# Reading an antibody interface on a helical target

The binder covers a largely helical surface of a putative pterin-4-alpha-carbinolamine dehydratase from the Terrabacteria group, where small hydrophobic patches lie among charged and polar side chains. It is an antibody Fv, with one heavy-chain and one light-chain variable domain. All structures and outcomes here are computed, and none is measured.

Target sequence: MAELLNDEEISDALTKLPTWQREGDSITRTAELASFGQAMEAVNRVAELAESVNHHPDIDIRWRNVTFRLSTHSAGGLTAKDVSLAEQIDETIDNL

Starting binder: VH: EVTLKESGPALVKPTQTLTLTCTFSGFSSSTSEFGGGWIRQPPGKALEWLANISRKDKKRYNPSLKNRLTISKDTSKNQVVLTMTNMDPVDTATYYCARLIHFGFDVWGQGTMVTVSS VL: DIQMTQSPSSLSASVGDRVTITCLASEDIYLVLAWYQQKPGKAPKLLIYAADKLESGVPSRFSGSGSGTDYTLTISSLQPEDFATYYCQQSRFSLSTFGGGTKVEIK

Predicted structure:
Amino acid sequence: MAELLNDEEISDALTKLPTWQREGDSITRTAELASFGQAMEAVNRVAELAESVNHHPDIDIRWRNVTFRLSTHSAGGLTAKDVSLAEQIDETIDNL
Amino acid sequence: EVTLKESGPALVKPTQTLTLTCTFSGFSSSTSEFGGGWIRQPPGKALEWLANISRKDKKRYNPSLKNRLTISKDTSKNQVVLTMTNMDPVDTATYYCARLIHFGFDVWGQGTMVTVSS
Amino acid sequence: DIQMTQSPSSLSASVGDRVTITCLASEDIYLVLAWYQQKPGKAPKLLIYAADKLESGVPSRFSGSGSGTDYTLTISSLQPEDFATYYCQQSRFSLSTFGGGTKVEIK
């Protein structure tokens, strides 16, 4: 079971995730894709990634704007799983 | 089932440039946007990562070897190519190519032994 | 550069033993760690990815654990076919570093 990150650890992790923002017990990124088709491709690729690690973001799709929200509900906050998946989501979007 | 095969010279003289080609085969469907990497292993020693190229041509290099390495991809031939300049006897190793995934390398070639000697 | 220190460098154990191999990263790698098995004369084979996820087709006696800088591969009941060298690999931001390897010998 992953341990909760404290506020300093979260702040430090986010210095390397400038596309992500902290919102309480979660972190979020909104990505604007070139088209709705590309937005759906991003969602599908992130879904494959999330399934492979059994850790899933909340996903909000508004046309070509996709918002990913990460938290570890079982731990009641943010863990290394959230940071790890955020980094991999960034890589996924960069390789669309 | 995806398979990978390395090709290139078995013997290289010091100061020469090594060019290795990794050919991907066995794609079950059409378009094969793929990522790959190169790892080497000197005889009896540990694995050493050399370079990655992502499905969309993002490149990463081992910082200690960065000035000597170039990685590229030819999607039409399903190939990943590594070039390493100024070869030295300490570069004698088995060179592996492998398929890049989010957390490492899931499919590896059999490896090709490259000997660097004068 | 993130360094990976793997220990022990070698070990001997009997069939049925619980075997533990450790990798220590020089900084937090946020679970971006893989474990590989390599048998003599063969290419490495992926066992564990994302620190604790078992690759398809890998026996359930293999497991991974850890977080932060400390990571462990466990073989719950060593089998004769597990004679091999094991490597950890961190790959944060697609910049990889392998550990030095652990040679596991069956008594």
């Amino acid at each position: 079971m992953a341990e909760l990150l404290n506020d300093e650890e979260i702040s430090d992790a986010l210095t390397k995730l400038p596309t992500w923002q902290r919102e309480g017990d979660s972190i979020t990124r909104t990505a604007e894709l070139a088209s709705f088709g590309q937005a759906m491709e991003a969602v599908n690729r992130v879904a494959e990634l999330a399934e492979s690690v059994n850790h899933h973001p909340d996903i909000d799709i508004r046309w070509r704007n996709v918002t990913f929200r990460l938290s570890t509900h079982s731990a009641g906050g943010l863990t290394a799983k959230d940071v790890s998946l955020a980094e991999q989501i960034d890589e996924t979007i960069d390789n669309l | 089932e995806v398979t990978l095969k390395e090709s290139g010279p078995a013997l290289v003289k010091p100061t020469q440039t090594l060019t290795l080609t990794c050919t991907f085969s066995g794609f079950s469907s059409s378009t094969s946007e793929f990522g790959g990497g190169w790892i080497r292993q000197p005889p009896g020693k540990a694995l050493e990562w050399l370079a990655n190229i992502s499905r969309k041509d993002k490149k990463r290099y081992n910082p200690s070897l960065k000035n000597r390495l170039t990685i590229s991809k030819d999607t039409s031939k399903n190939q990943v190519v590594l070039t390493m300049t100024n070869m030295d006897p300490v570069d004698t190793a088995t060179y592996y190519c492998a398929r890049l995934i989010h957390f490492g390398f899931d499919v590896w070639g059999q490896g090709t032994m490259v000997t660097v000697s004068s | 550069d993130i360094q990976m220190t793997q220990s022990p460098s070698s070990l001997s154990a009997s069939v049925g033993d619980r075997v533990t191999i450790t990798c220590l990263a020089s900084e937090d790698i946020y679970l971006v760690l893989a474990w590989y098995q390599q048998k003599p004369g063969k290419a490495p084979k992926l066992l564990i990815y994302a620190a604790d996820k078992l690759e398809s087709g890998v026996p359930s006696r293999f497991s991974g654990s850890g977080s932060g800088t400390d990571y462990t591969l466990t073989i719950s009941s060593l089998q004769p076919e597990d004679f091999a060298t094991y490597y950890c690999q961190q790959s944060r931001f697609s910049l990889s570093t392998f550990g030095g390897g652990t040679k596991v010998e069956i008594k």

Numbering is sequential along each chain and follows no antibody scheme. Binder residues are labelled heavy-chain or light-chain, and all others belong to the target. Each trial makes one replacement in the parent sequence, the best design so far, and is judged against it. Only improvements are carried forward.

## Light-chain CDR-L1 and CDR-L3

Trial 1. How does light-chain V32N, in CDR-L1, change affinity for the target?

Prediction: It probably raises it. Valine only grazes S84, E87 and Q88, whereas asparagine hydrogen-bonds to Q88. Heavy-chain H102 also gains a backbone hydrogen bond to Q88. A polar side chain seems to suit this polar patch, and the replacement joins the parent sequence.

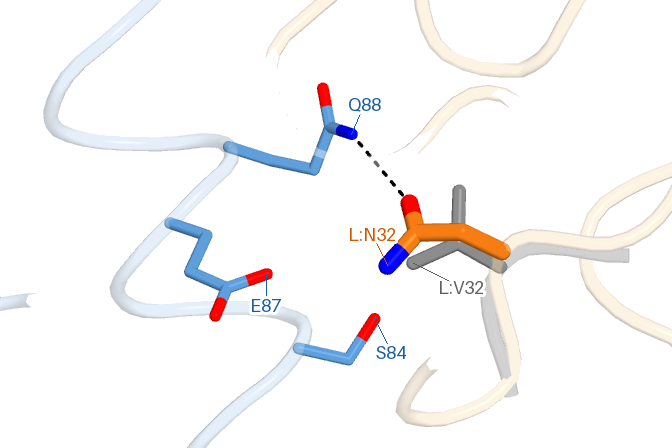
Light-chain V32N, with the old side chain gray, the new one orange, and target S84, E87 and Q88 blue. Throughout, dashed lines are the polar contacts of just the one model drawn; only those that persist from model to model count as bonds in the text.

Trial 2. Would light-chain R92I, in CDR-L3, tighten or loosen the grip on the target?

Prediction: Likely neither, so the parent sequence stands. Isoleucine still rests against E87 but cannot form arginine's salt bridge. Light-chain N32 switches its hydrogen bond from Q88 to S84, and a new salt bridge between light-chain E27 and K16 may offset the lost one.

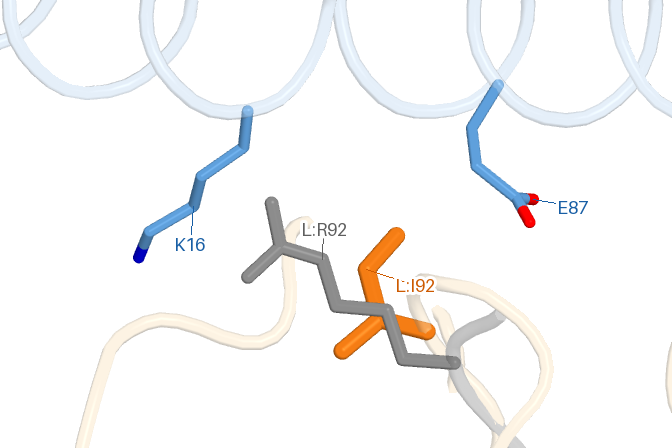
Light-chain R92I beside target K16 and E87.

Trial 3. How does the light-chain N32S variant compare with the parent sequence in affinity?

Prediction: It is expected to match it closely, and asparagine stays. Serine only brushes S84, and both hydrogen bonds gained in trial 1 disappear. Being small and polar may therefore matter more here than making those particular bonds.

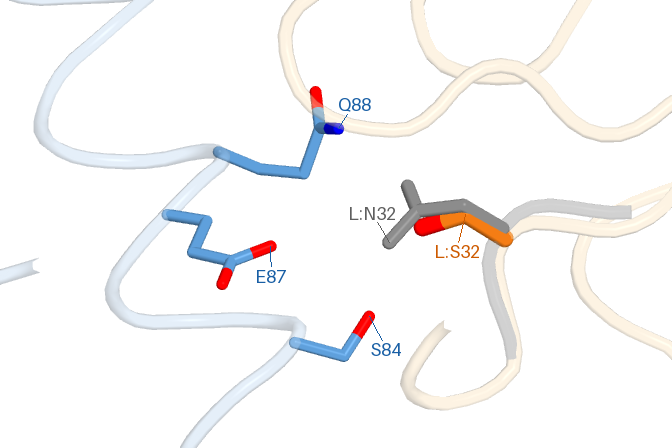
Light-chain N32S beside target S84, E87 and Q88.

Trial 4. Is light-chain F93W, in CDR-L3, likely to harm binding?

Prediction: No, it is likely neutral, and phenylalanine stays. Phenylalanine lies against E87, while tryptophan lies against K16. The larger ring appears to trade one contact for another of similar worth.

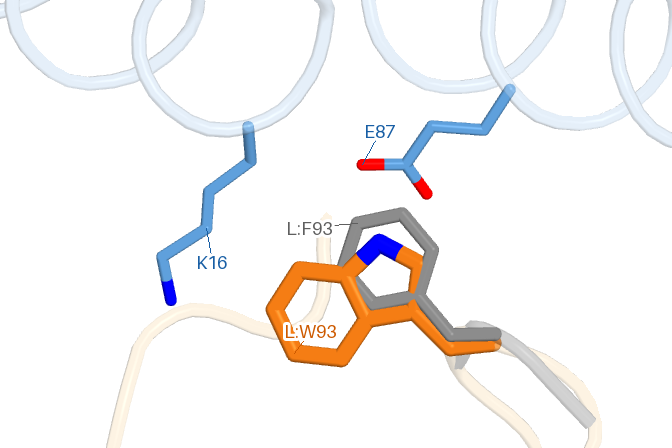
Light-chain F93W beside target K16 and E87.

Trial 5. Should light-chain Y30L, in CDR-L1, keep, gain or lose binding?

Prediction: It is likely to lose a great deal. Tyrosine covers A13, A80, V83 and S84. Leucine keeps the backbone hydrogen bond to S84 and touches V83, S84 and E87, but leaves both alanines. Heavy-chain H102 loses its hydrogen bonds to Q88, and heavy-chain K58 its salt bridge to E91. The ring's reach across the hydrophobic patch may be important.

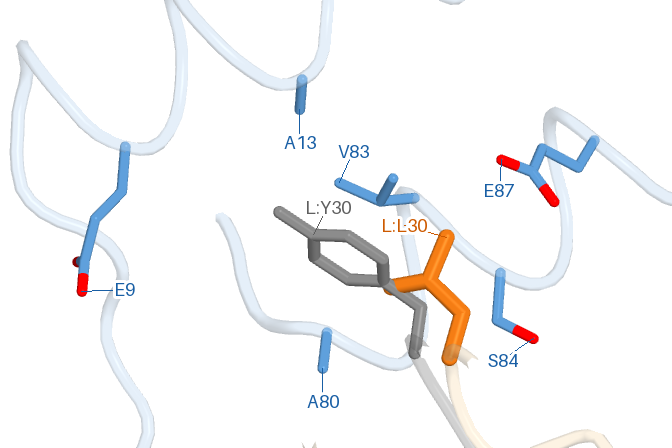
Light-chain Y30L among target A13, A80, V83, S84 and E87.

## CDR-H1 and the light-chain loops

Trial 6. What does heavy-chain S29L, in CDR-H1, do to affinity?

Prediction: It probably raises it, and leucine enters the parent sequence. Neither residue makes lasting contact with the target. Elsewhere, heavy-chain E33 settles against R45, while heavy-chain K58 loses its salt bridge to E91. Leucine might adjust the loop's shape, but the contacts do not clearly explain the gain.

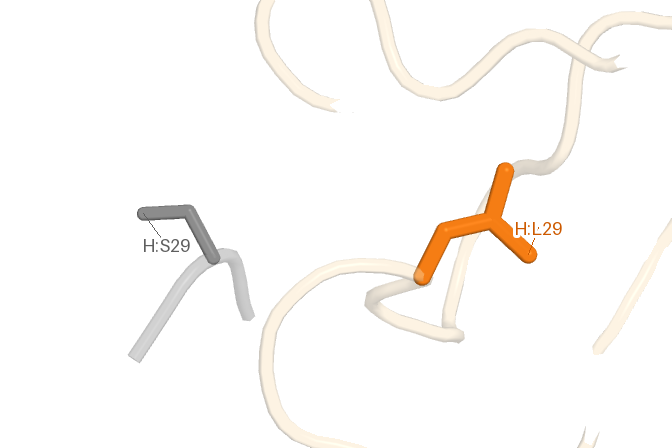
Heavy-chain S29L, with the old binder laid onto the new pose and no target residue close enough to draw.

Trial 7. Would light-chain R92Y strengthen or weaken the hold on the target?

Prediction: It is expected to weaken it. Tyrosine contacts K16 and E87 but gives up the E87 salt bridge, and light-chain N32 loses its bond to Q88. Light-chain F93 gains contact with L17 and a backbone hydrogen bond to E87. Since isoleucine tolerates the same losses, the bulky ring may be a poorer fit.

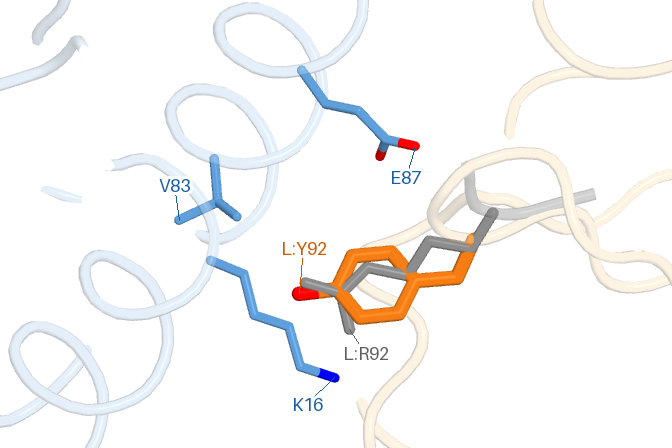
Light-chain R92Y beside target K16, V83 and E87.

Trial 8. How does heavy-chain E33V, in CDR-H1, compare with the parent sequence?

Prediction: Its computed affinity falls short. Both side chains touch R45. Valine removes a negative charge near E48, and heavy-chain F103 gains contact with L49, so the contacts offer no obvious cause. Glutamate's attraction to the positive R45 is one possibility.

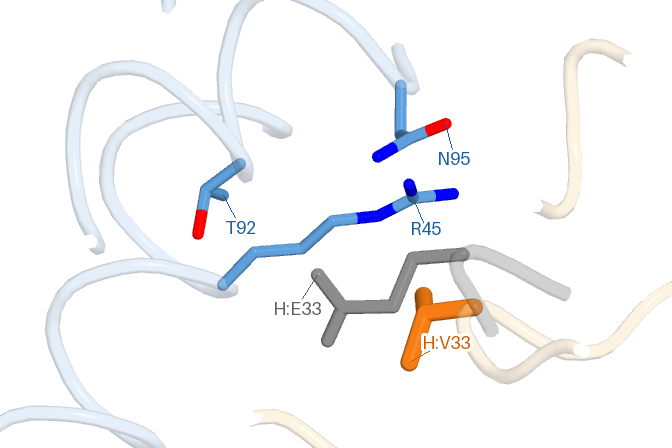
Heavy-chain E33V beside target R45, T92 and N95.

Trial 9. Is light-chain L31R, in CDR-L1, likely to be harmful to binding?

Prediction: Yes, likely very harmful. Leucine nestles against A80 and K81. The arginine variant cannot be placed reliably on the target, so its contacts are unknown. A long, positive side chain beside K81 is a plausible difficulty.

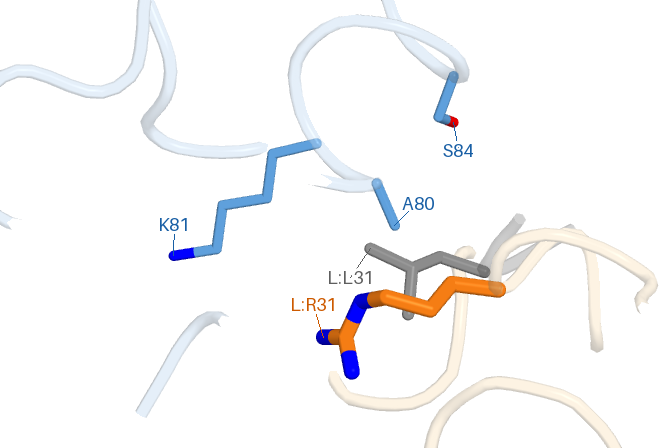
Light-chain L31R, laid onto the earlier design's pose, beside target A80, K81 and S84.

## CDR-H2 at the target's C-terminal end

Trial 10. Is heavy-chain R55E expected to keep, gain or lose binding?

Prediction: It is likely to lose binding. Arginine, although near the similarly charged R45, lies against N95 and hydrogen-bonds to its backbone. Glutamate scarcely reaches N95, and heavy-chain K56 loses its bond to the L96 backbone. New contacts elsewhere with E91 and L49 apparently do not compensate.

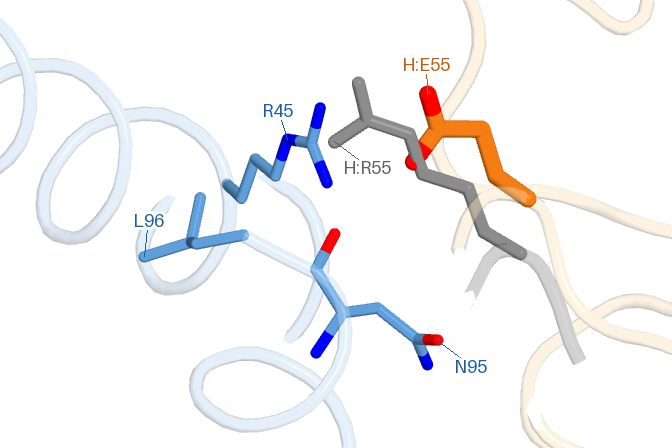
Heavy-chain R55E beside target R45, N95 and L96.

Trial 11. How does heavy-chain R55H change affinity?

Prediction: It probably leaves it unchanged, and arginine stays. Histidine gives up the bond to the N95 backbone but remains against that residue and avoids the charge repulsion with R45. Together with trial 10, this suggests that close contact with N95 matters more than the hydrogen bond itself.

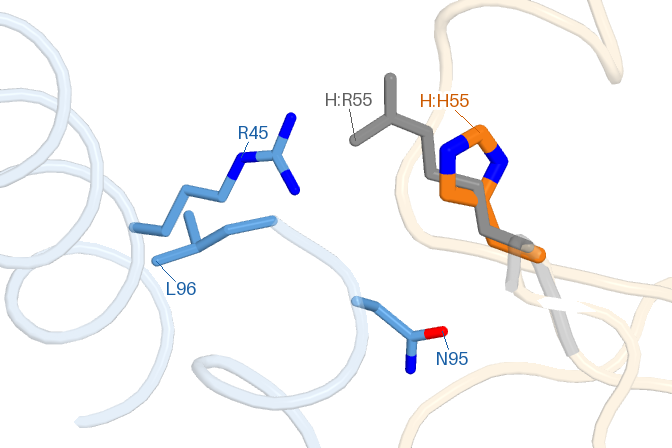
Heavy-chain R55H beside target R45, N95 and L96.

## CDR-L3 and CDR-H2 along the C-terminal helix

Trial 12. Would light-chain S94Y, in CDR-L3, tighten or loosen the grip?

Prediction: It should tighten it, and tyrosine joins the parent sequence. Serine hardly meets E91, whereas tyrosine lies across Q88 and E91, probably filling unused space. Salt bridges appear from heavy-chain E33 to R45, heavy-chain R60 to E91 and light-chain E27 to K16, although heavy-chain H102 loses a hydrogen bond to Q88.

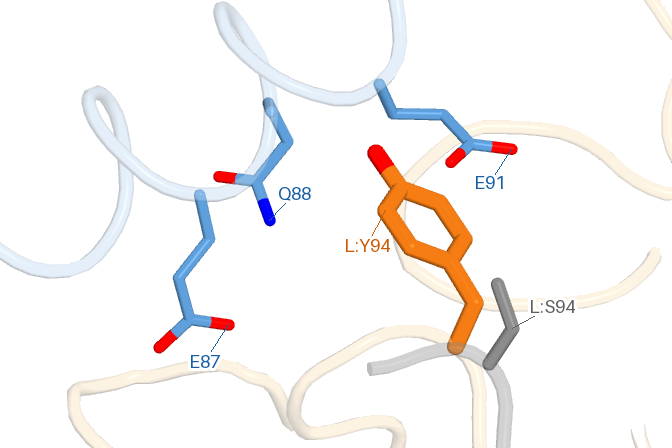
Light-chain S94Y beside target E87, Q88 and E91.

Trial 13. Where does light-chain F93Y stand against the parent sequence?

Prediction: It falls short in modelled affinity. In this parent sequence, phenylalanine touches K16, L17 and E87 and makes a backbone hydrogen bond to E87. Tyrosine loses that bond and the L17 contact, and the salt bridges to R45 and K16 also go. Its hydroxyl may be unwelcome near the hydrophobic L17.

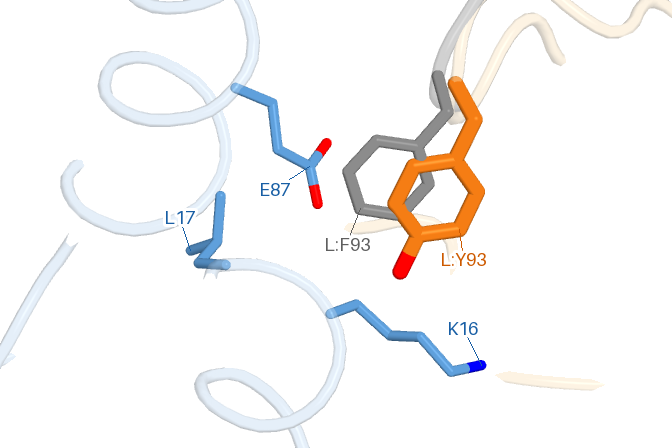
Light-chain F93Y beside target K16, L17 and E87.

Trial 14. Is heavy-chain S54F, in CDR-H2, likely to harm binding?

Prediction: Yes, probably severely. Serine hydrogen-bonds to N95, while phenylalanine presses against E91 and N95 without that bond. Heavy-chain K56 and H102 gain contacts, but heavy-chain R55 no longer rests on N95, and heavy-chain R60 and light-chain E27 lose their salt bridges. The site seems to need a small polar group.

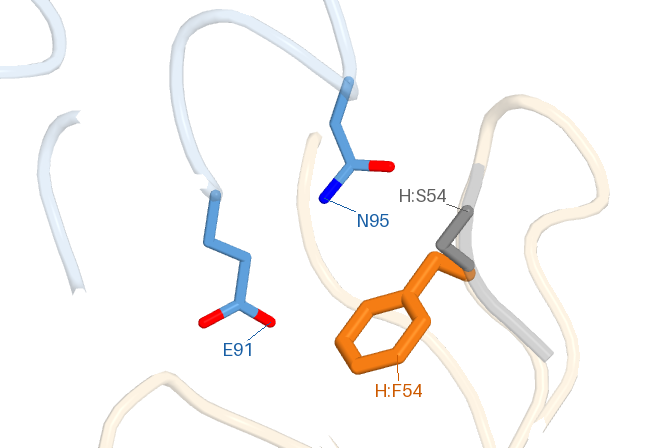
Heavy-chain S54F beside target E91 and N95.

Trial 15. Should light-chain R92S keep, gain or lose binding?

Prediction: It is likely to lose binding. Serine only skims E87, giving up both arginine's packing and its salt bridge. Among other shifts, light-chain N32 loses its bond to Q88 and light-chain Y49 its packing against S52. Serine may be too short to cover E87 as arginine and isoleucine do.

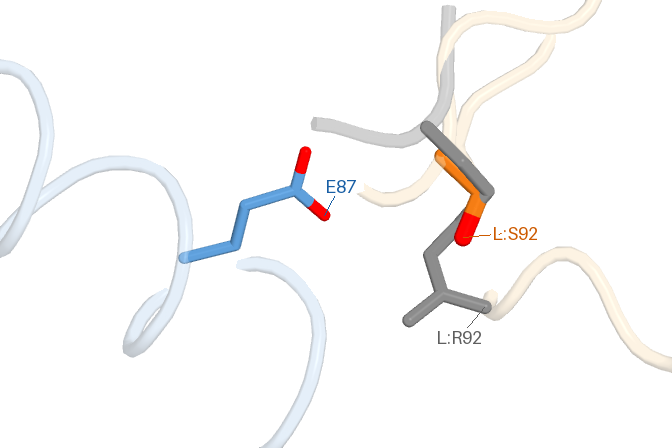
Light-chain R92S beside target E87.

## CDR-L1 at the A80 and V83 patch

Trial 16. How does light-chain Y30R change affinity?

Prediction: It probably lowers it sharply. Arginine keeps the backbone bond to S84 and touches V83, S84 and E87, but loses tyrosine's contact with A80 and brings positive charge near K16. Across the interface, heavy-chain S54 and R55 let go of N95, with heavy-chain R55 turning to E41 and R45. The whole binder may be sitting differently.

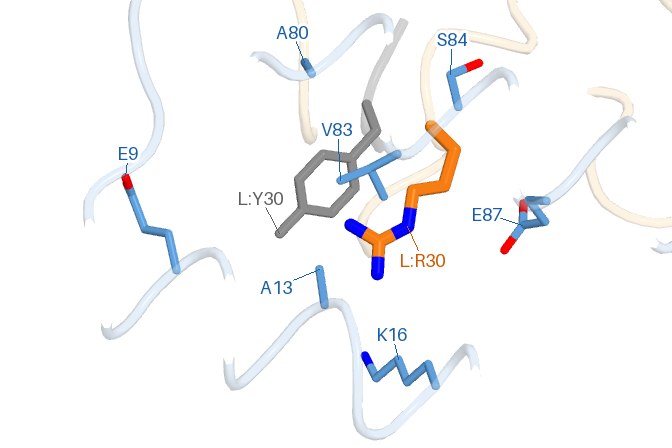
Light-chain Y30R among target K16, A80, V83, S84 and E87.

Trial 17. Would light-chain Y30I tighten or loosen the grip?

Prediction: It is expected to loosen it greatly. Isoleucine touches V83 and S84 and keeps the backbone bond, but misses A80. Light-chain Y94 gains a hydrogen bond to Q88, while heavy-chain R55, K56 and H102 each lose contacts. Hydrophobic character alone seems unable to replace the ring.

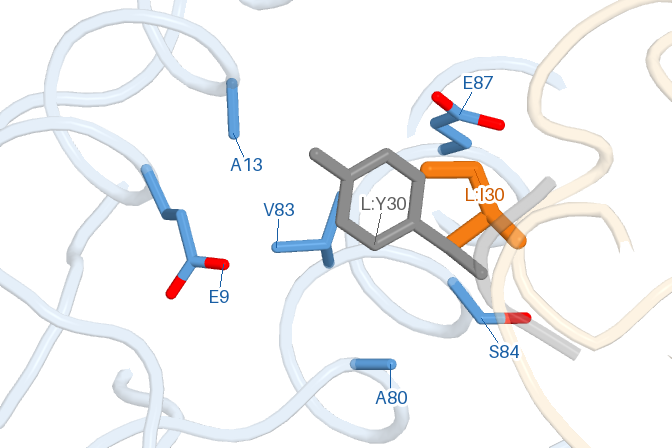
Light-chain Y30I among target A13, A80, V83 and S84.

Trial 18. How does light-chain Y30S compare with the parent sequence?

Prediction: Its computed affinity falls far short. Serine retains only the backbone bond to S84, leaving A80 and V83. Hydrogen bonds shift elsewhere, and the salt bridges to R45 and K16 disappear. Every replacement tried here keeps the backbone bond yet loses A80, which points to tyrosine's size and shape as the useful features.

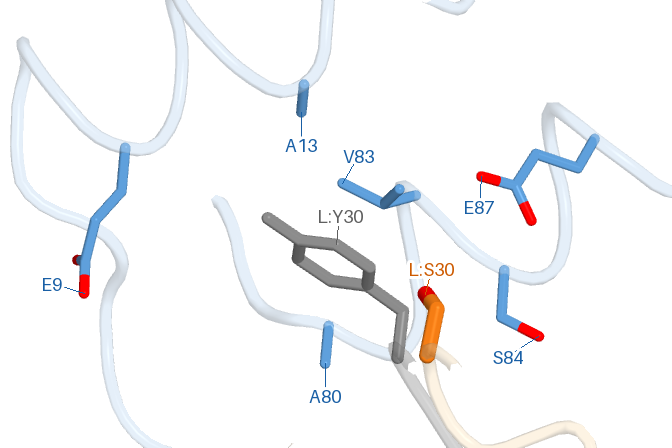
Light-chain Y30S among target A13, A80, V83 and S84.

## The whole interface

The best design is the parent sequence established in trial 12, combining light-chain V32N, heavy-chain S29L and light-chain S94Y. It is predicted to bind far better than the starting binder, and its modelled interface is confident.

Final binder: VH: EVTLKESGPALVKPTQTLTLTCTFSGFSLSTSEFGGGWIRQPPGKALEWLANISRKDKKRYNPSLKNRLTISKDTSKNQVVLTMTNMDPVDTATYYCARLIHFGFDVWGQGTMVTVSS VL: DIQMTQSPSSLSASVGDRVTITCLASEDIYLNLAWYQQKPGKAPKLLIYAADKLESGVPSRFSGSGSGTDYTLTISSLQPEDFATYYCQQSRFYLSTFGGGTKVEIK

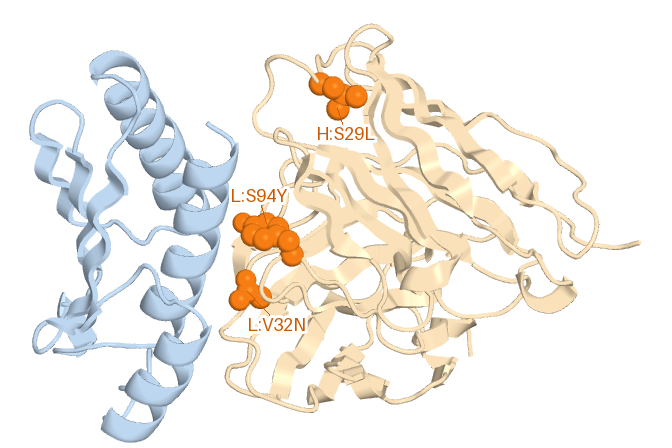
The final complex, with the target pale blue, the binder pale orange and the side chains that differ from the start as orange spheres.

In CDR-L1, the predictions favor tyrosine at light-chain 30 over A80 and V83, leucine at light-chain 31 against A80 and K81, and a small polar residue at light-chain 32 near Q88. In CDR-L3, they favor arginine or isoleucine at light-chain 92 against E87, phenylalanine or tryptophan at light-chain 93, and tyrosine at light-chain 94 across Q88 and E91. The alternatives at light-chain 32, 92 and 93 are tested only in an earlier parent sequence.

Around N95, the predictions favor a small hydrogen-bonding serine at heavy-chain 54 and arginine or histidine at heavy-chain 55. They also prefer glutamate at heavy-chain 33, facing R45, and leucine at heavy-chain 29, which seems to act indirectly.

The largest predicted penalties come from replacing light-chain Y30, putting arginine at light-chain 31 or placing a bulky ring at heavy-chain 54. The predictions also disfavor tyrosine or serine at light-chain 92, tyrosine at light-chain 93, valine at heavy-chain 33 and glutamate at heavy-chain 55. Overall, they favor a binder that covers the small hydrophobic patches and meets the C-terminal helix with well-fitted rings and polar partners.